# A nanobody against a HicB-like antitoxin

The target was a protein from Bacillota containing a HicB-like antitoxin domain. Its site comprised a group of strands around Ser24 and Ile34, a helix running through Met46 to Asn54, and an extended segment from Ser93 to Asp100.

Target sequence: MKIGYYAIFDYNEYDEKEEAYGISISFPDIPECISCARSEEEGLLMAQEALKLNTLTMQVYELPKMTPLKDINLKDNEKAFFISYNTEDIDLSEFTFYDDEGNVIFLQRK

The starting binder was a 120-residue nanobody: QVKLQQSGGGLVQPGGSLRLSCAASESDLRILSMGWYRQAPGNQRELVATIAGPGKTYYADSVKGRFTISRDNAKNTVYLQMNNLEPGDTAVYYCNLQARTSSGRFARYWGQGTQVTVSS

Predicted structure:
């Protein structure tokens, strides 16, 4: 199953000459899915990992509808990127989820 | 294993204030975001606020202007200042942490939850 949403990269505090996390990353359709990056290339990787972290535990009916790019209002220092992954391609050894009691949640594919 | 230790919460009258805290047990994490969720009986867990990067924040519409999320990066601690509380804010509040661990894995952690009750 392919999961995809637009991420907004905010460059307002970005300085290419500095090694700071100056790029802010958010997903309009998944407000909890927030990240940051030191470069656009790093940001694309970080956005995909954040998307996986926030959606791998969701049932299909819990996935929000994707807002199309035409409906996203970008500010002057923002870019939009379509971020996606295929659930069949996930290496679960790269991810660990804990419940509110500290127990590991083991993911089962549907 | 990282643990999220929550504190604060309790019973308050409408219009009152509470401050929630959540501290991560380890200092060698690369924190991607911290946030607060809440769950009332019979409802799904919903996002309240998140903070990532150098101050990028998000608030649910129902709490904008009343709640403020903040973070002390030196202590890996996130705070939720809740003002002008309403009965609809009654829920168990959960801290959430998303991080890259020292082994290089991406991980998502939850706090134990704290009850907030706004009683008229």
């Amino acid at each position: 199953m392919k999961i995809g949403y637009y991420a907004i990269f905010d460059y307002n505090e970005y300085d290419e000459k500095e090694e700071a996390y100056g790029i802010s990353i958010s997903f309009p359709d998944i407000p909890e899915c927030i990240s940051c990056a030191r470069s656009e290339e790093e940001g694309l990787l970080m956005a995909q990992e954040a998307l996986k972290l926030n959606t791998l535990t969701m049932q299909v009916y819990e996935l929000p509808k994707m807002t199309p790019l035409k409906d996203i209002n970008l500010k002057d220092n923002e870019k939009a990127f379509f971020i996606s992954y295929n659930t069949e391609d996930i290496d679960l050894s790269e991810f660990t989820f804990y419940d509110d009691e500290g127990n590991v949640i083991f993911l089962q594919r549907k | 294993q990282v643990k999220l230790q929550q504190s604060g919460g309790g019973l308050v009258q409408p219009g009152g204030s509470l401050r929630l805290s959540c501290a991560a047990s380890e200092s060698d994490l690369r924190i991607l975001s911290m946030g607060w969720y809440r769950q009332a009986p019979g409802n799904q867990r919903e996002l309240v606020a998140t903070i990532a990067g150098p101050g990028k924040t998000y608030y649910a519409d129902s709490v904008k202007g009343r709640f403020t999320i903040s973070r002390d990066n030196a202590k890996n601690t996130v705070y939720l200042q809740m003002n002008n509380l309403e009965p609809g804010d009654t829920a168990v509040y959960y801290c959430n942490l998303q991080a890259r661990t020292s082994s290089g894995r991406f991980a998502r952690y939850w706090g134990q939850g704290t009850q907030v009750t706004v009683s008229s």

Residues are numbered sequentially along each chain, without an antibody numbering scheme. All structures were models, and their implications for binding are estimates that no experiment has tested. Each trial made one substitution in the working design, the best binder up to that point, and was compared with it.

## The binding loops and their partners

Pro54Leu, in CDR2, was predicted to be tolerated, with no clear gain or loss. Proline had only grazed the target's Glu13, Tyr21 and Ser24, whereas leucine packed against its Gly22 and Cys36. A salt bridge also formed between binder Arg30 and target Glu42. These additions brought no net benefit, and proline stayed.

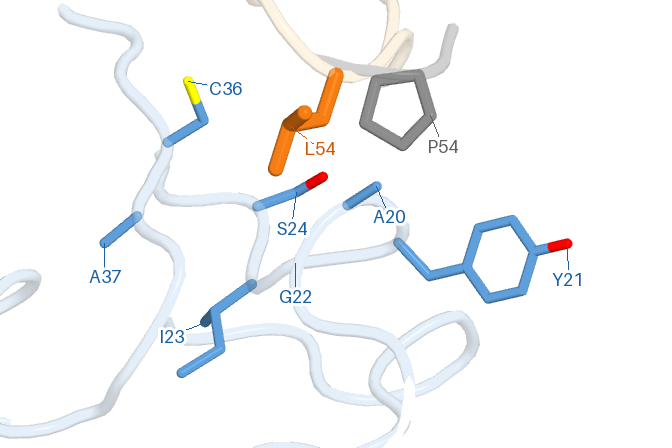
Pro54Leu near target Tyr21, Gly22, Ser24 and Cys36, with the old side chain gray, the new one orange and target residues blue. Only one of the repeated predictions is pictured each time, with dashes for its possible hydrogen bonds; the text counts only contacts that most of the models share.

In CDR3, Gln98Lys was likewise predicted to be tolerated. Lysine preserved glutamine's hydrogen bond to target Asn54, packed against that residue and added a bond to the backbone of target Glu32. Either long hydrogen-bond donor apparently served, and glutamine was kept.

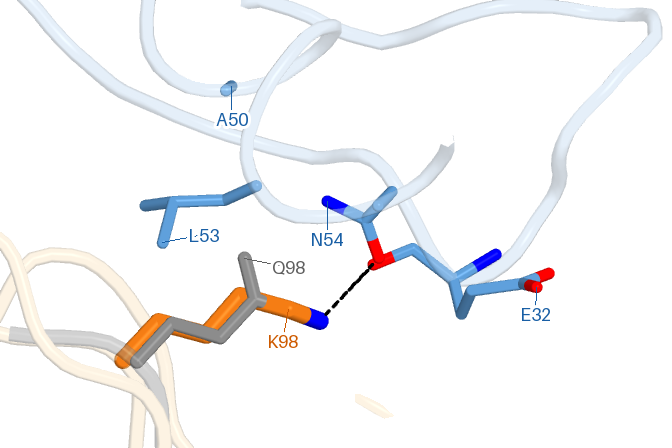
Gln98Lys beside target Glu32, Leu53 and Asn54.

Arg105Tyr, further along CDR3, was predicted to be damaging. Arginine had donated a hydrogen bond to the backbone of target Ser93. With tyrosine the complex could not be modeled with confidence, so no new contacts could be assigned. Arginine remained.

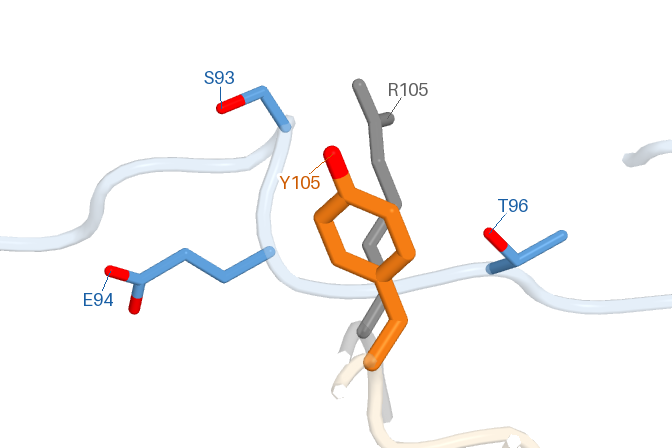
Arg105Tyr near target Ser93, Glu94 and Thr96.

The CDR1 substitution Arg30Ile was predicted to be advantageous and entered the working design. Arginine had scarcely reached target Tyr21, but isoleucine packed against it, a natural pairing of a nonpolar side chain with an aromatic ring. Binder Ser33 also gained contact with target Ile34, and binder Pro54 with target Gly22 and Ser24. This closer fit seemed to outweigh losses elsewhere, including binder Arg108's hydrogen bond to the backbone of target Leu53.

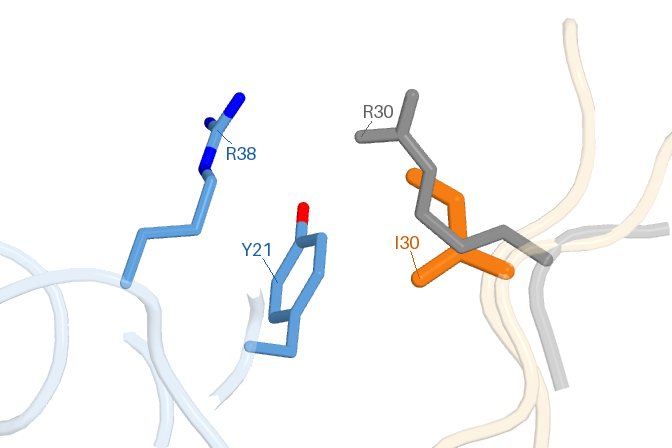
Arg30Ile with target Tyr21 and Arg38.

For Pro54Glu, the prediction was strongly damaging. Proline now lay against the target's Tyr21, Gly22, Ser24 and Cys36. Glutamate retained Tyr21 and Cys36 and hydrogen-bonded to Ser24, but binder Ile30 lost its packing on Tyr21. One hydrogen bond probably could not repay the disturbed fit and the cost of partly burying a charge.

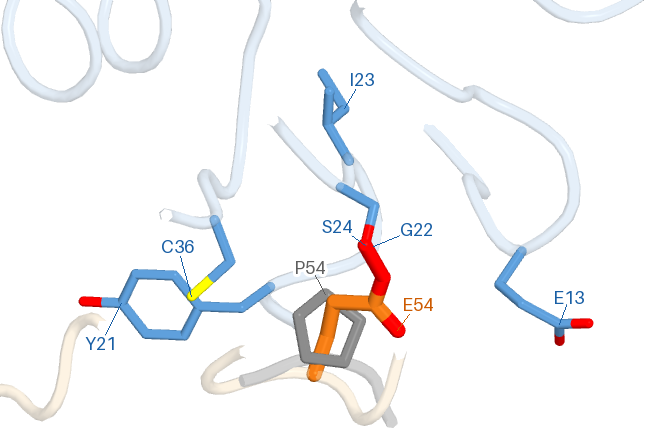
Pro54Glu among target Tyr21, Gly22, Ser24 and Cys36.

## CDR3 along the target's extended segment

Ala107Gly was predicted to be highly damaging. Alanine had packed on target Thr96, which glycine only brushed. Binder Arg108 also lost its backbone hydrogen bonding with target Tyr98. Removing the methyl group both sacrifices packing and frees the backbone, which may have loosened the strand-like pairing between the chains.

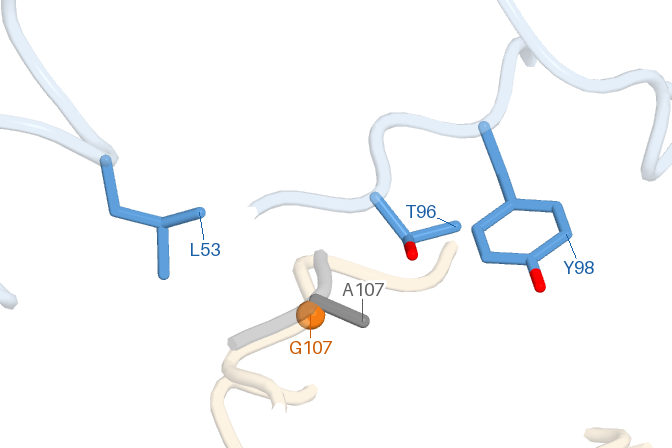
Ala107Gly near target Leu53, Thr96 and Tyr98.

Two residues along, Tyr109Thr was also predicted to be severely damaging. Both side chains touched target Tyr98, but threonine offers much less surface to an aromatic ring. More distant contacts disappeared too, including the salt bridge from binder Lys56 to target Glu78, suggesting that the tyrosine helped position the whole nanobody.

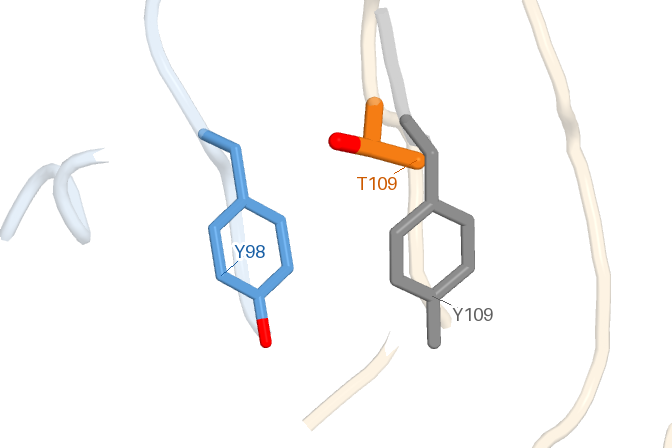
Tyr109Thr beside target Tyr98.

## CDR1 and CDR2 against the strands and helix

Leu32Met was predicted to be advantageous, and methionine was carried forward. Leucine had made only glancing contact with the target's Ile34, Ser35, Cys36 and Met46. Methionine packed on its Ser35 and Ala50, linking a strand to the helix. The longer, unbranched side chain probably reached into space that leucine could not fill.

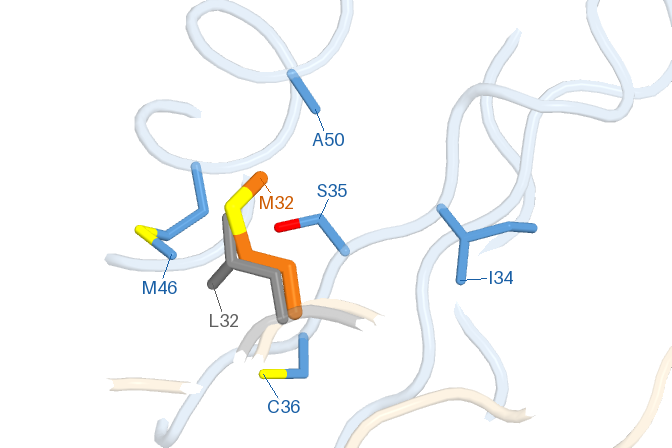
Leu32Met among target Ile34, Ser35, Cys36, Met46 and Ala50.

Ala52Phe, in CDR2, was predicted to be markedly damaging. Alanine had barely met the target, while phenylalanine packed on its Ser24, Ser26 and Ile34. However, binder Tyr58 lost its own contacts with Ser26 and Ile34, and binder Met32 lost target Ala50. The ring seemed to gain its place at the expense of its neighbors.

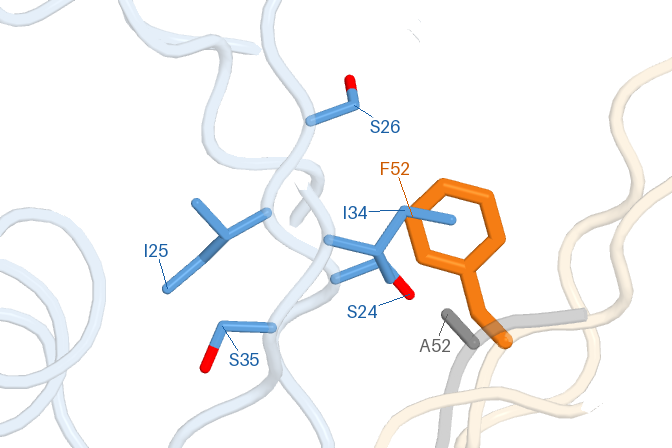
Ala52Phe facing target Ser24, Ser26 and Ile34.

Pro54Leu, tried again with binder Ile30 and Met32 in place, was this time predicted to be damaging. Proline packed on target Gly22, Ser24 and Cys36, and leucine retained only Gly22. A substitution tolerated when proline made little contact had become costly, plausibly because there was now a close fit to lose.

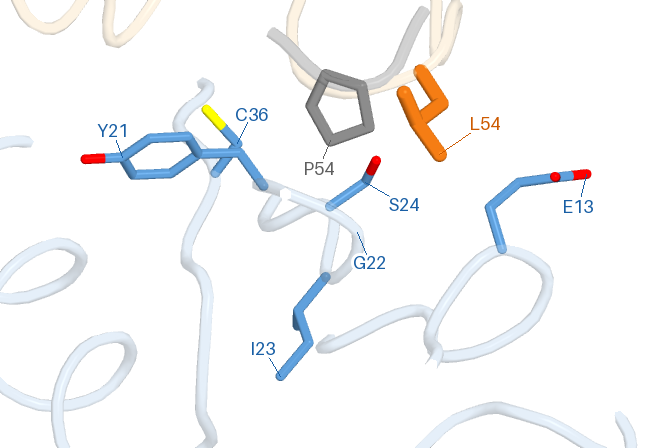
Pro54Leu near target Gly22, Ser24 and Cys36.

## The two flanks of the site

In CDR3, Arg105Ile was predicted to be advantageous and joined the working design. Arginine had packed on target Glu94 and hydrogen-bonded to Thr96 and the backbones of Ser93 and Phe95. Isoleucine gave up those bonds and packed on both Glu94 and Phe95. Exposed hydrogen bonds compete with water, so compact nonpolar contact may have been worth more here.

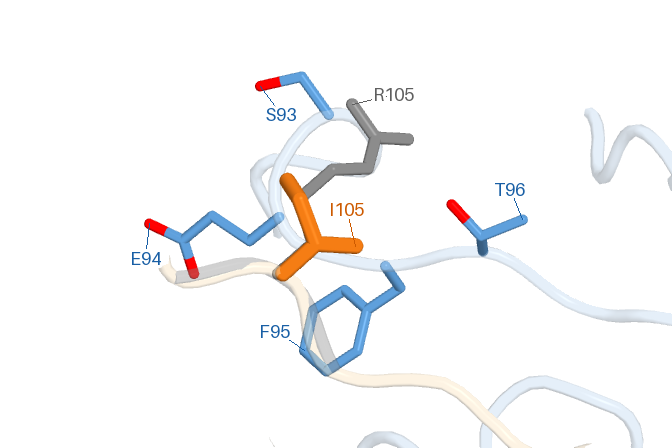
Arg105Ile beside target Ser93, Glu94, Phe95 and Thr96.

On the opposite flank, Ala52Phe was retested and again predicted to be strongly damaging. The ring once more replaced alanine's faint contacts with packing on target Ser24, Ser26 and Ile34, while binder Tyr58 lost target Ser26 and binder Met32 lost target Ala50. A new salt bridge from binder Arg100 to target Glu49 did not offset the apparent crowding.

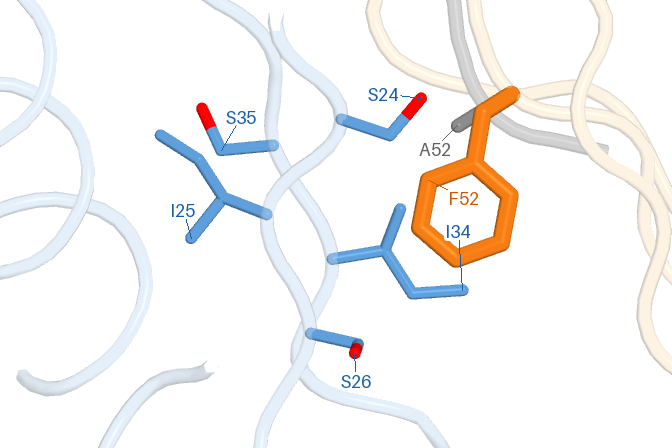
Ala52Phe against target Ser24, Ser26 and Ile34.

Gly55Asn was predicted to be damaging as well. Neither residue made steady contact with the target, but the adjacent binder Pro54 lost its packing on target Tyr21, Ser24 and Cys36. Glycine readily adopts backbone angles that are costly for most residues, and it may have shaped the turn that presented the proline.

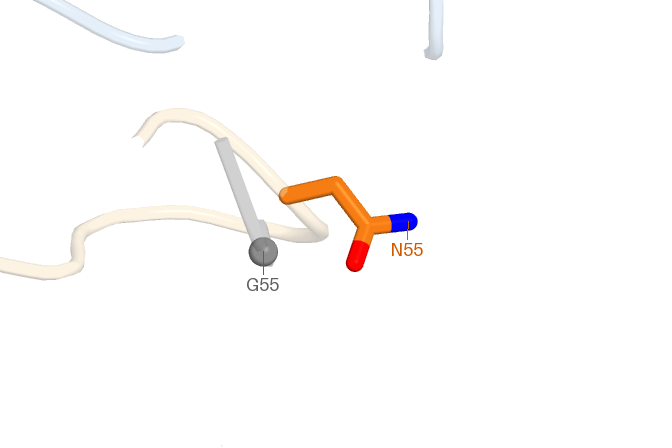
Gly55Asn, with no target residue close enough to be drawn.

Next to it, Pro54Ile also drew a damaging prediction. Proline had covered the target's Tyr21 through Ser24 as well as Cys36, whereas isoleucine touched Glu13 and Gly22. Binder Lys56 also lost its salt bridge to target Glu78. Hydrophobicity alone seemed unable to replace proline's compact ring and constrained backbone.

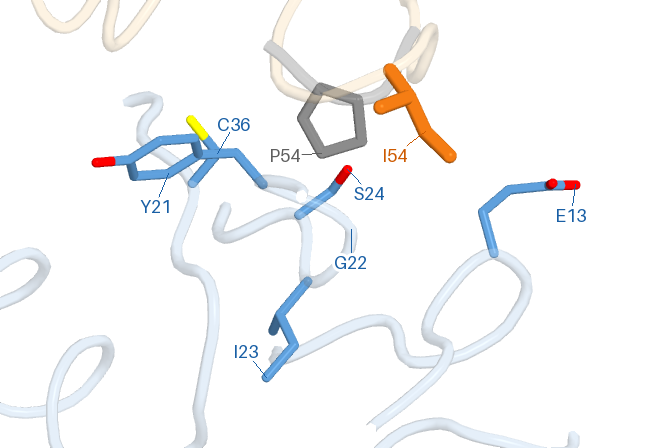
Pro54Ile near target Glu13, Tyr21, Gly22, Ser24 and Cys36.

Back in CDR3, Ile105Tyr was predicted to be very damaging. Tyrosine kept isoleucine's contact with target Glu94 but lost Phe95. Together with the earlier tyrosine trial, this suggested that a broad, rigid ring fitted this position poorly.

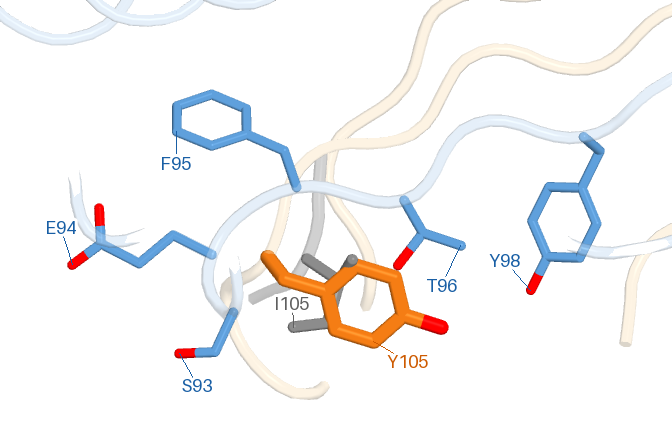
Ile105Tyr beside target Glu94, Phe95 and Thr96.

## Basic residues of the binder

Lys56Asn, in CDR2, was predicted to be damaging. Lysine had formed salt bridges with target Asp10 and Glu78. Asparagine kept the packing on target Ser24 and hydrogen-bonded to the backbone of Ser35, but lacked the charge and reach to engage the acidic pair. That loss was the likely cause, along with reduced packing by binder Pro54.

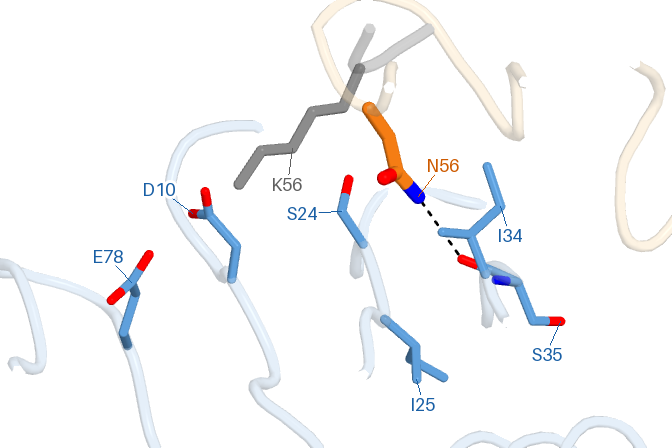
Lys56Asn among target Asp10, Ser24, Ser35 and Glu78.

With Arg108Tyr, in CDR3, the predicted effect was severely damaging. Arginine had packed on target Leu53. Tyrosine kept that contact, added target Asn54 and Phe97, and showed a hydrogen bond to Asn54 and backbone pairing with Thr96 and Tyr98. Although binder Gln1 lost contact with target Tyr98, the contacts did not explain so large a decline. Arginine was retained.

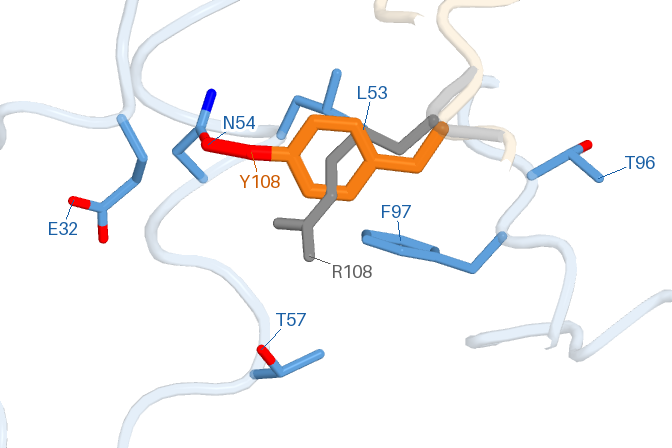
Arg108Tyr near target Leu53, Asn54, Thr96 and Phe97.

## The assembled interface

The best design carried Arg30Ile/Leu32Met/Arg105Ile. It was predicted to be far better than the starting nanobody, and its interface was modeled with confidence.

Final sequence: QVKLQQSGGGLVQPGGSLRLSCAASESDLIIMSMGWYRQAPGNQRELVATIAGPGKTYYADSVKGRFTISRDNAKNTVYLQMNNLEPGDTAVYYCNLQARTSSGIFARYWGQGTQVTVSS

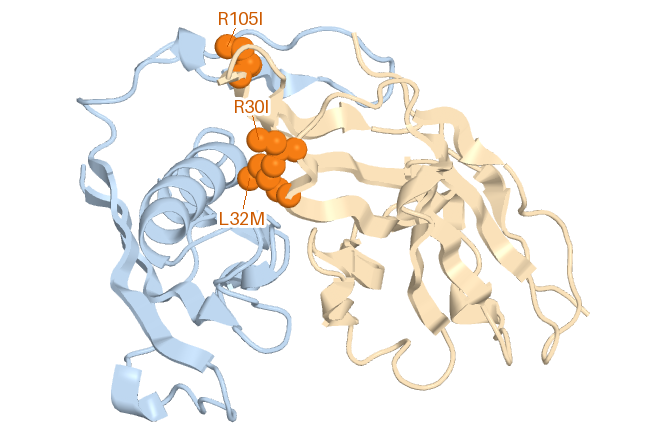
The final complex, with the target pale blue, the binder pale orange and the side chains that differ from the start as orange spheres.

The predictions favored well-fitted nonpolar side chains at three binder positions: isoleucine at 30 against target Tyr21, methionine at 32 between target Ser35 and Ala50, and isoleucine at 105 against target Glu94 and Phe95. In CDR2 they favored a small residue at 52, the Pro54–Gly55 turn, and lysine at 56 facing target Asp10 and Glu78.

In CDR3, the models supported keeping Ala107, Arg108 and Tyr109, while position 98 accepted glutamine or lysine opposite target Asn54. Two further features were present at both start and finish but never varied: binder Phe106, whose backbone paired with target Glu94 and Thr96, and the framework's Arg45, Tyr94 and Trp110 around target Asp100.

The predictions argued against aromatic rings at binder positions 52, 105 and 108, an acidic residue at 54, loss of the charge at 56, and smaller side chains at 107 and 109. Added contacts were a poor guide when they came at the cost of a neighbor's fit.